# Redesigning a minibinder against a RelE/ParE family toxin

Our target was a bacterial RelE/ParE family toxin from a type II toxin-antitoxin system: MQIRWLPSAAEDLEGIHEYLSSNHPNYAARTIRAIYEAVQGLRRFPYRGRPTSEPGVRVMQLPRSPYLIFYRLHEGAIEVLYIRHGAQDNPL

We started from this 63-residue minibinder: MSERAEAVWRRLERRLRRAGKSPEAIRRARAEFERIVSGFSDEEDAEYIARLGYIIIISIFLP

Predicted starting complex, target first:
Amino acid sequence: MQIRWLPSAAEDLEGIHEYLSSNHPNYAARTIRAIYEAVQGLRRFPYRGRPTSEPGVRVMQLPRSPYLIFYRLHEGAIEVLYIRHGAQDNPL
Amino acid sequence: MSERAEAVWRRLERRLRRAGKSPEAIRRARAEFERIVSGFSDEEDAEYIARLGYIIIISIFLP
């Protein structure tokens, strides 16, 4: 199953990298790697993410990071839509 | 791969070589970069995806 990164997700990852590189440089690389590997894992387990209130959109949380990866299954591909910081301010 | 993505790769390749990465590591990085950027056929998206590829590759190979 093919993985496609939408421009919005690319912008989000760039912003995450920029923020972490300024504040936590060694954590930045580990975080980007974890996001990438989690997305790659969807090739084997495309339904691992949970449904959201947006039709067709699923969300996956990284095991050791507060980031949420939003994606959809579209025409036999996994499309990465955007990435959010899910637990930072008000996780409830 | 688009001309824009190739320009980004050339910059990334120079950085990997300056960091002392082996030719084998650079070949692996190129292959991974190509996989990341191959997801889109639209030239407008290629710039965003090439920057994404750069960030991912430096995070994997130059942590």

The site on the target combined a strand, Q2 to W5, with two helical stretches, one carrying P7, A10, E11, L13, E14 and H17, the other A29, I32, R33, Y36 and Q40. The binder faced it with helix 2, helix 3 and the loop between them.

Every structure and outcome here was predicted by a model, and none came from an experiment. Each design was built on the best one so far, the working design, and compared with it.

## E32Y/L52R

We began with two mutations. In helix 2, E32 had hydrogen-bonded to and rested against target Y36. In helix 3, L52 had packed against target W5, A10 and L13.

Variant E32Y/L52R behaved in the prediction as a severely compromised binder, and we kept the starting design. The model could not place it reliably, so there were no new contacts to read. Burying a charged arginine in a hydrophobic patch was a plausible cause, though E32Y may have contributed.

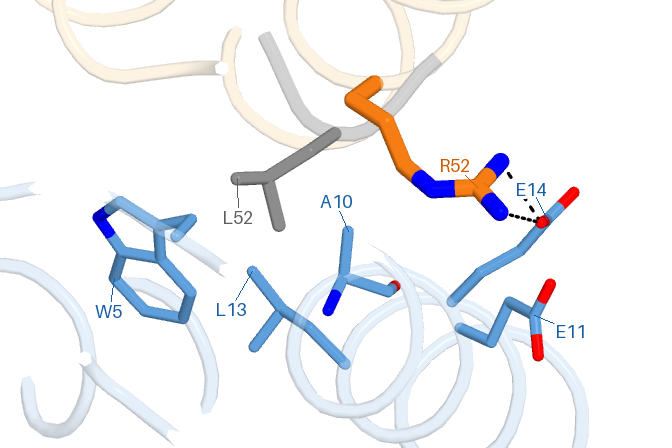
L52R is shown beside target W5, A10, E11, L13 and E14, with the old side chain gray, the new one orange and the target's residues blue. These views use one predicted model apiece and draw its polar contacts as dashes; the text goes by what most predictions agree on, which may be fewer bonds.

## S41R/Y48K

Binder S41, in the loop, had no consistent partner. Y48, in helix 3, lay against target P7 and E11 and hydrogen-bonded to the glutamate.

S41R/Y48K was a predicted gain for binding and became the working design. K48 kept both neighbors and formed a salt bridge with E11, while binder F40 picked up target P7. R41 sat near target R4, a like charge. The salt bridge seemed the likelier benefit, but the mutations were not separated.

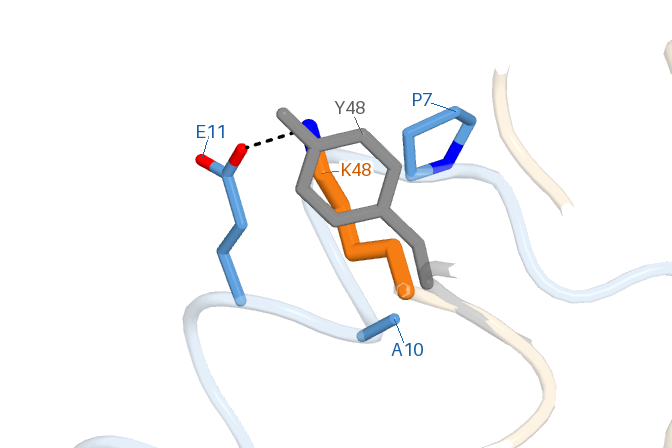
Y48K is shown with target P7, A10 and E11.

## E32Y/I56L

Here the replacement of binder E32, a hydrogen-bond partner of target Y36, was paired with a mutation at I56, which touched target L13 and Y36 from helix 3.

The model placed E32Y/I56L below the working design. Y32 still lay against Y36 but made no hydrogen bond, and binder I36 lost that ring. L56 added target W5. Weaker engagement of Y36 may have been the cost, from either mutation. Since E32Y allowed a pose here, L52R became the stronger suspect in the first design.

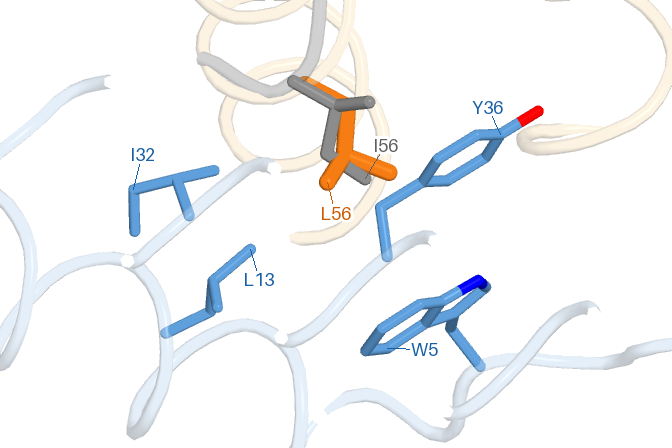
I56L is shown among target W5, L13, I32 and Y36.

## S38N/D45L

Binder S38, in helix 2, only grazed target Q2, and D45, in the loop, rested on target P7.

Variant S38N/D45L behaved as a compromised binder in the model and was dropped. N38 brushed target I3, L45 stayed on P7, and binder F40 lost its contact with that proline. These small differences did not clearly explain the decline.

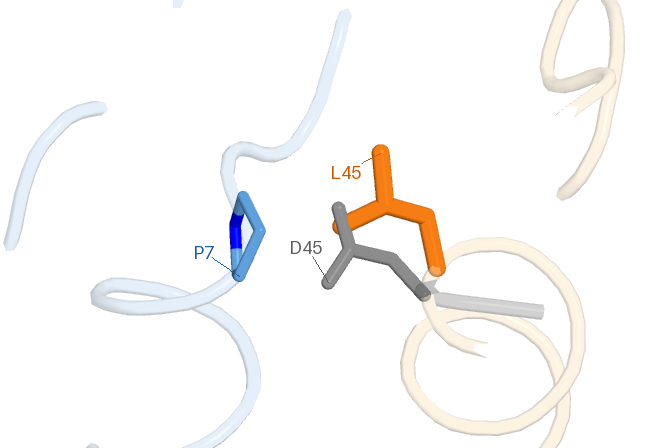
D45L is shown next to target P7.

## E32Y/G39W

The same mutation of binder E32, beside target Y36, now came with one at G39, a helix 2 residue just within reach of target Q2, I3 and R4.

E32Y/G39W was a large predicted loss for binding. W39 lay against target W5 and Y36, but Y32 hardly reached Y36, and binder K48 no longer packed against target P7 or E11. The bulky indole may have pushed the partners out of register, although its effect could not be separated from that of E32Y.

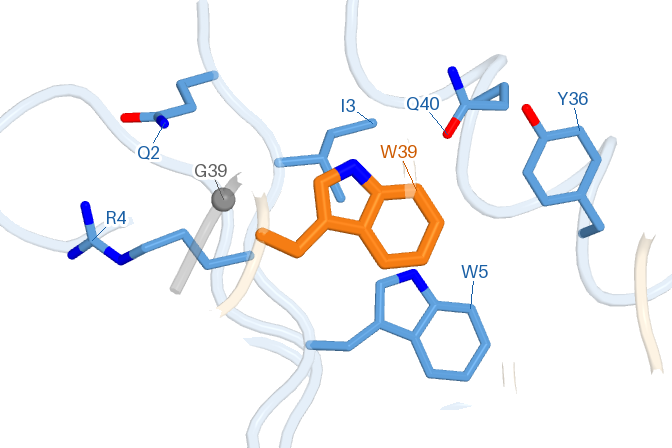
G39W is shown with target Q2, I3, R4, W5, Y36 and Q40.

## I60L

Near the end of helix 3, binder I60 packed against target R33 and Y36.

The prediction put I60L about level with the working design, so the isoleucine stayed. Leucine made the same contacts, which suggested that a hydrophobic side chain of this size mattered more than where it branched.

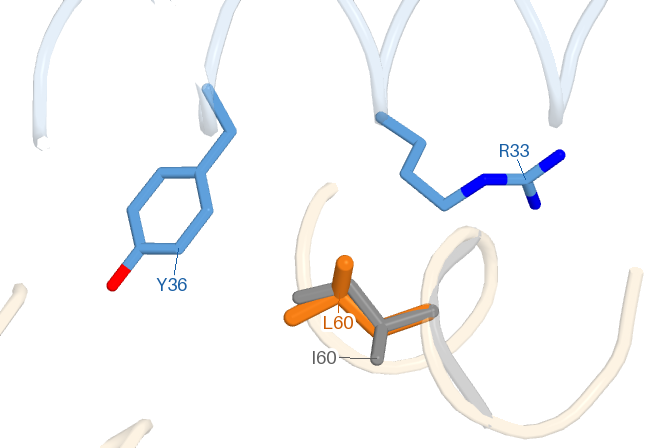
I60L is shown against target R33 and Y36.

## I58G/S59L

These were neighbors in helix 3. Binder I58 lightly touched target H17, while S59 nestled against target A29 and I32.

Variant I58G/S59L was modelled as a compromised binder and was set aside. G58 had no lasting contact. L59 kept A29 and I32, with a backbone hydrogen bond to target R33, but binder I55 lost target I32 and binder E32 stopped packing on target Y36. Glycine may have loosened the helix, or leucine may have crowded a tight spot.

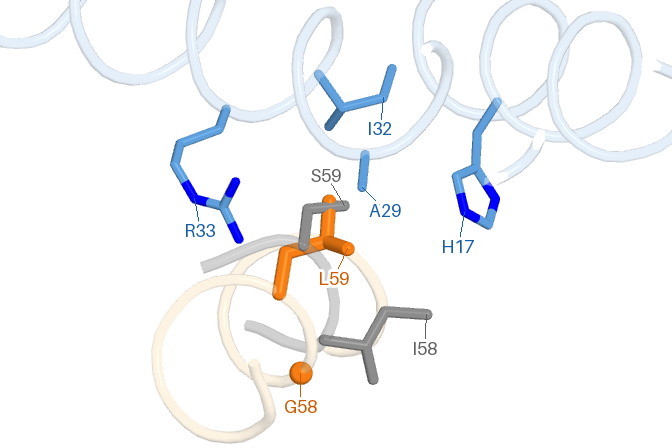
I58G/S59L is shown with target H17, A29, I32 and R33.

## I49W

Binder I49, in helix 3, made only glancing contact with target W5, P7 and A10.

I49W was predicted to be a large loss for binding. The tryptophan did pack against P7 and A10, but binder F40, D45 and K48 all lost P7. It apparently won its own contact by displacing its neighbors, so a lightly touching residue did not necessarily mean spare room.

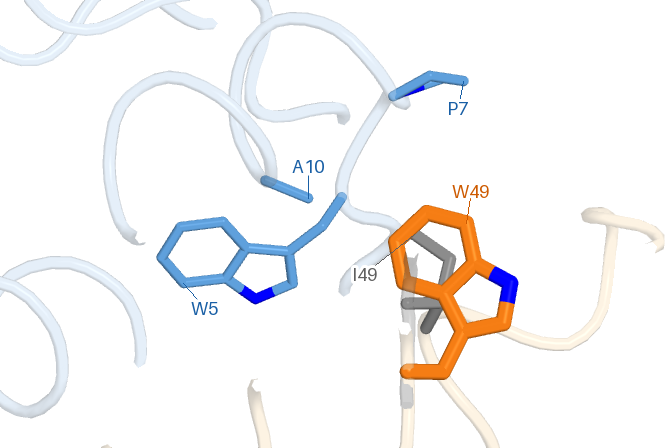
I49W is shown near target W5, P7 and A10.

## L52W

We returned to binder L52, seated on target W5, A10 and L13, this time as a single mutation.

The model ranked L52W far below the working design. W52 kept all three partners and reached target I32, while binder K48 lost target P7. The contacts alone hardly explained so large a drop. Together with L52R, it suggested a space suited to a medium-sized hydrophobe, intolerant of charge or bulk.

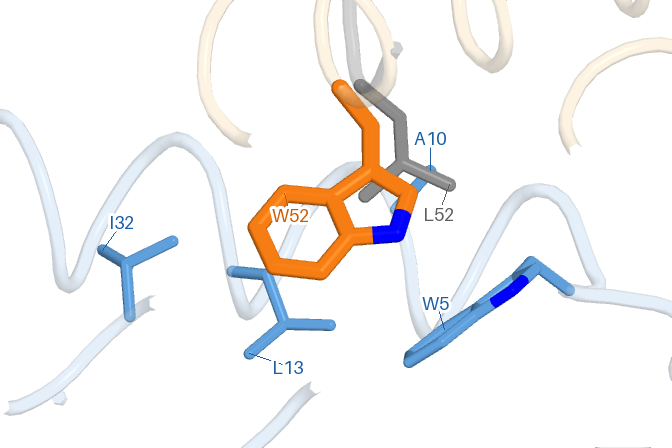
L52W is shown among target W5, A10, L13 and I32.

## G39Q

Binder G39, with no side chain to offer, skimmed the target strand at Q2, I3 and R4.

Variant G39Q behaved as an improved binder in the prediction and became the working design, with S41R/Y48K retained. The pose shifted. Q39 packed against target I3, hydrogen-bonded to target W5 and Q40, and made a backbone-to-backbone hydrogen bond with W5. Binder F40 gained target A10, and binder R41 engaged target Q2 and R4, while binder F40, D45 and K48 let go of target P7. A slender polar side chain probably anchored the binder at the strand well enough to outweigh those losses.

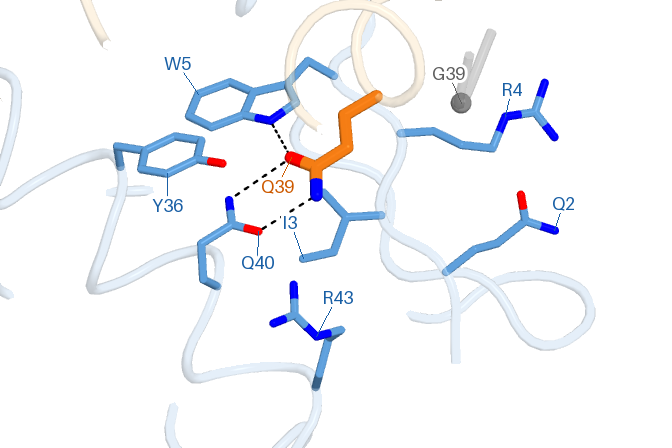
G39Q is shown with target Q2, I3, R4, W5, Y36, Q40 and R43.

## R41Q

In the shifted pose, binder R41 hydrogen-bonded to target Q2 and lay against target R4 despite their shared charge.

R41Q was roughly binding-neutral in the model, and we kept the arginine. Q41 had no stable partner, so relief from repulsion may have offset the lost contacts. This also hinted that Y48K had driven the earlier paired gain, though in a different pose.

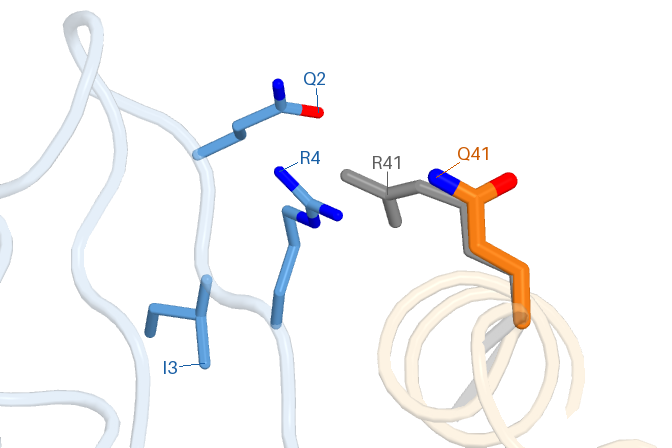
R41Q is shown beside target Q2, I3 and R4.

## I60Q

Binder I60, still resting on target R33 and Y36, was next given a polar side chain.

The prediction placed I60Q below the working design. Q60 only brushed those two residues, and binder E32 stopped packing against Y36. A new hydrogen bond from binder Q39 to Y36 evidently did not compensate. Given that leucine was tolerated, this position seemed to need nonpolar surface.

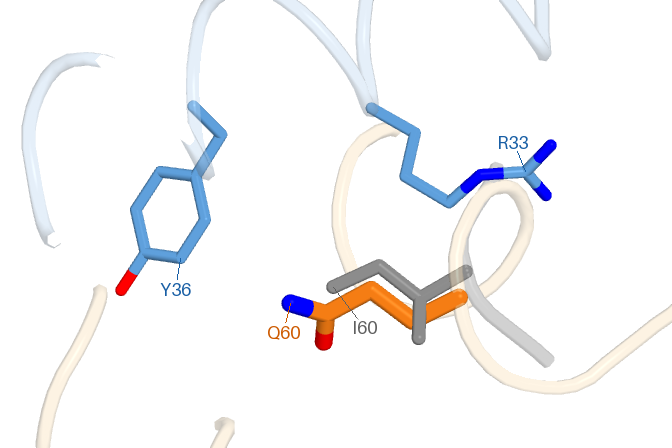
I60Q is shown next to target R33 and Y36.

## F40Y/E43F

Binder F40, in helix 2, packed against target W5 and A10. E43, in the loop, sat at the fringe of target P7 and A10.

Variant F40Y/E43F behaved as a severely compromised binder in the model. Y40 lay against target R4 and W5 and hydrogen-bonded to W5, but left A10. F43 found no steady partner, and binder L52 lost target E14. The hydroxyl may have repositioned the ring, or an exposed phenylalanine may have unsettled the loop. We kept neither mutation.

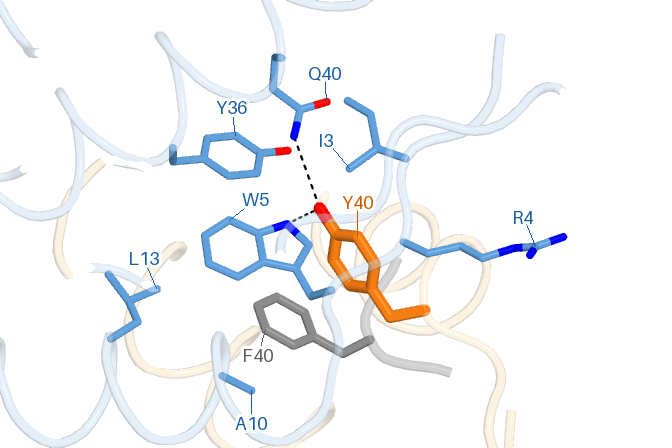
F40Y is shown with target I3, R4, W5, A10, L13, Y36 and Q40.

## I56R

In the working design, binder I56 rested against target Y36 from helix 3.

I56R was a large predicted loss for binding, and no trustworthy pose emerged. A long, charged side chain probably could not fit beside the target's hydrophobic L13, I32 and Y36, and nearby target R33 may have repelled it.

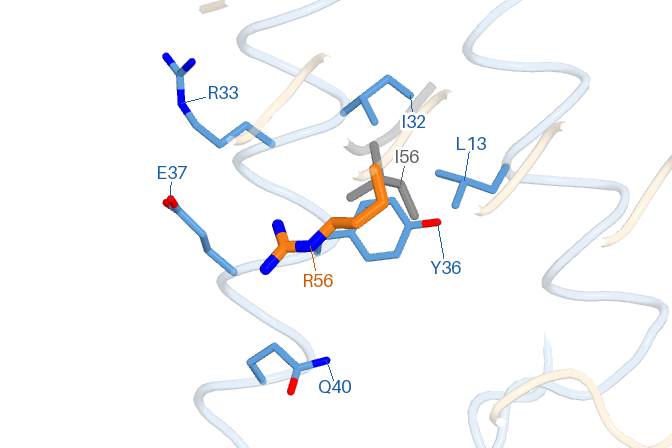
I56R is shown with target L13, I32, R33, Y36, E37 and Q40.

## D42L

In the loop, binder D42 formed a salt bridge with target R4.

The model put D42L below the working design. L42 packed against target P7 instead, and binder I56 regained target L13. Those nonpolar contacts apparently could not replace the charge pair, which may also have eased the closeness of binder R41 to target R4.

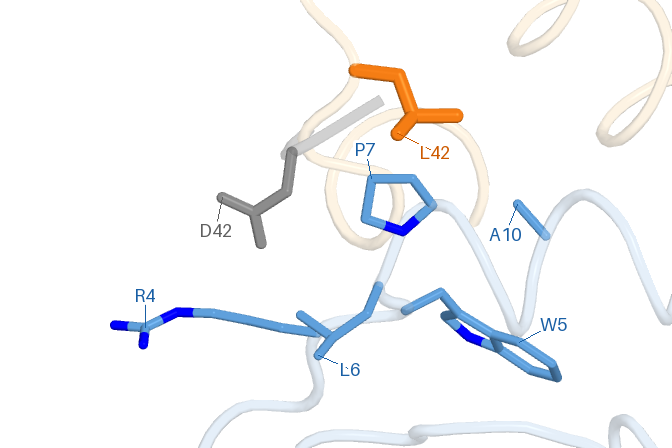
D42L is shown near target R4, W5, L6, P7 and A10.

## E32P

Binder E32, which packed against and hydrogen-bonded to target Y36, was now mutated on its own.

Variant E32P was predicted to behave as a severely compromised binder. P32 made no lasting contact with the target. Proline also lacks the backbone NH that a helix relies on, so distortion of helix 2 may have compounded the lost hydrogen bond.

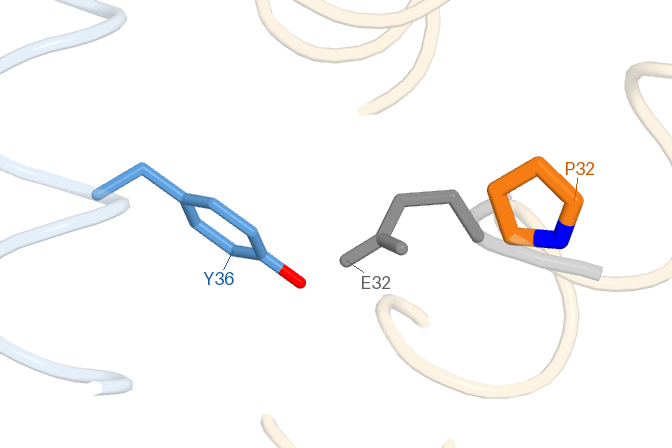
E32P is shown with target Y36.

## F40P

Proline was also tried at binder F40, whose ring lay against target W5 and A10.

F40P was a loss for binding in the prediction. The pose moved, and P40 had no consistent partner. Binder Q39 gave up its hydrogen bonds to W5 and bonded to the backbone of target I3, while binder R41 bonded to the backbone of W5. The phenyl ring had probably helped hold Q39 in register, though proline's backbone constraint could also have mattered.

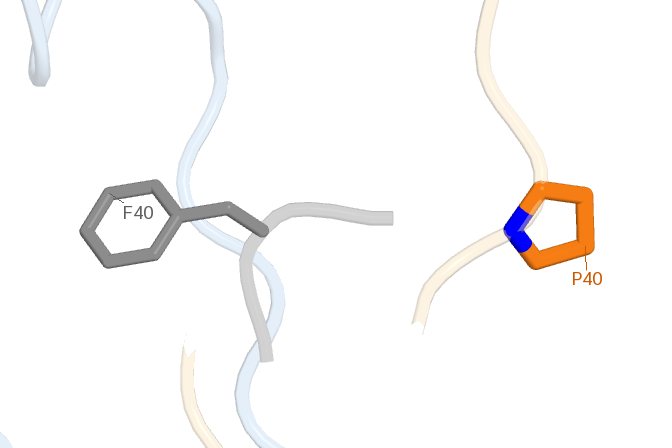
F40P is shown with the old binder laid onto the new pose, with no target residue close enough to be drawn.

## Q39N

Binder Q39 packed against target I3 and hydrogen-bonded to target W5 and Q40. Asparagine offered the same amide on a chain one carbon shorter.

The model placed Q39N far below the working design, so the glutamine stayed. N39 made only a hydrogen bond to the backbone of I3, and binder R41 stopped packing against target R4. The amide apparently needed glutamine's reach to engage W5 and Q40.

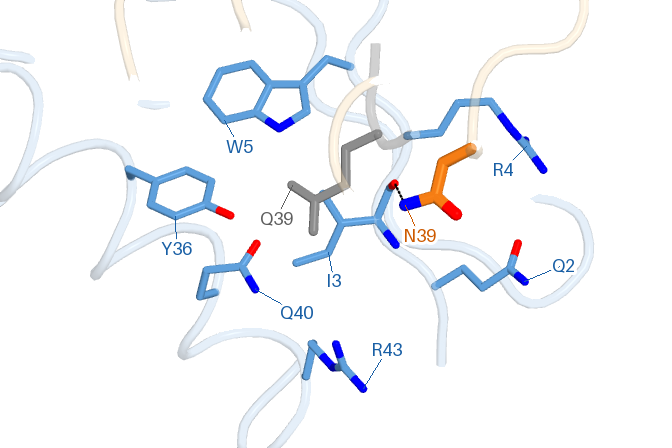
Q39N is shown with target Q2, I3, R4, W5, Y36, Q40 and R43.

## What this target wanted from a binder

The best design overall carried G39Q/S41R/Y48K and was predicted to bind far better than the start, with a confidently modelled interface: MSERAEAVWRRLERRLRRAGKSPEAIRRARAEFERIVSQFRDEEDAEKIARLGYIIIISIFLP

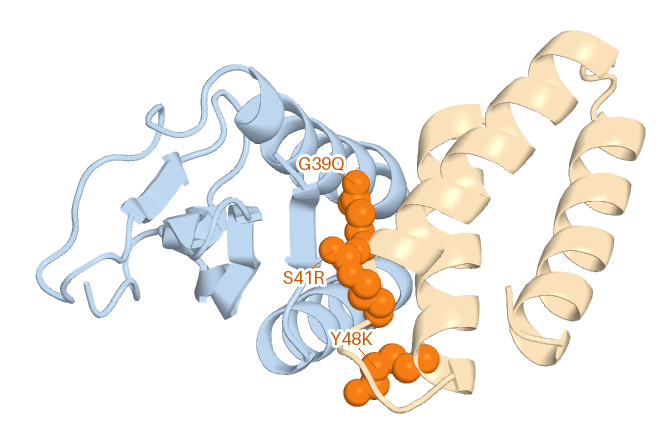
The final complex is shown with the target pale blue, the binder pale orange and the side chains that differ from the start as orange spheres.

The predictions favored a close-fitting hydrophobic center. Binder F40 covered target W5 and A10, L52 met target A10, L13 and E14, and I55 met target H17 and I32. Binder I36, I56 and I60 gathered around target Y36, with leucine serving about equally well at 60. The small binder S59 fitted against target A29 and I32.

Around that center, they favored polar partners with the right reach and charge. The clearest was glutamine at binder 39, bonding to target W5 and Q40. Binder E32 hydrogen-bonded to target Y36, and binder D42, K48 and R51 paired with target R4, E11 and E14, respectively. Position 41 accepted arginine or glutamine.

The predictions argued against tryptophan at binder 49 or 52, arginine at 56 and probably 52, proline at 32 or 40, glutamine at 60, a shorter amide at 39, and trading the acid at 42 for a hydrophobe. Extra bulk often made new contacts, but the model favored side chains that fitted the space and met the target's polar groups.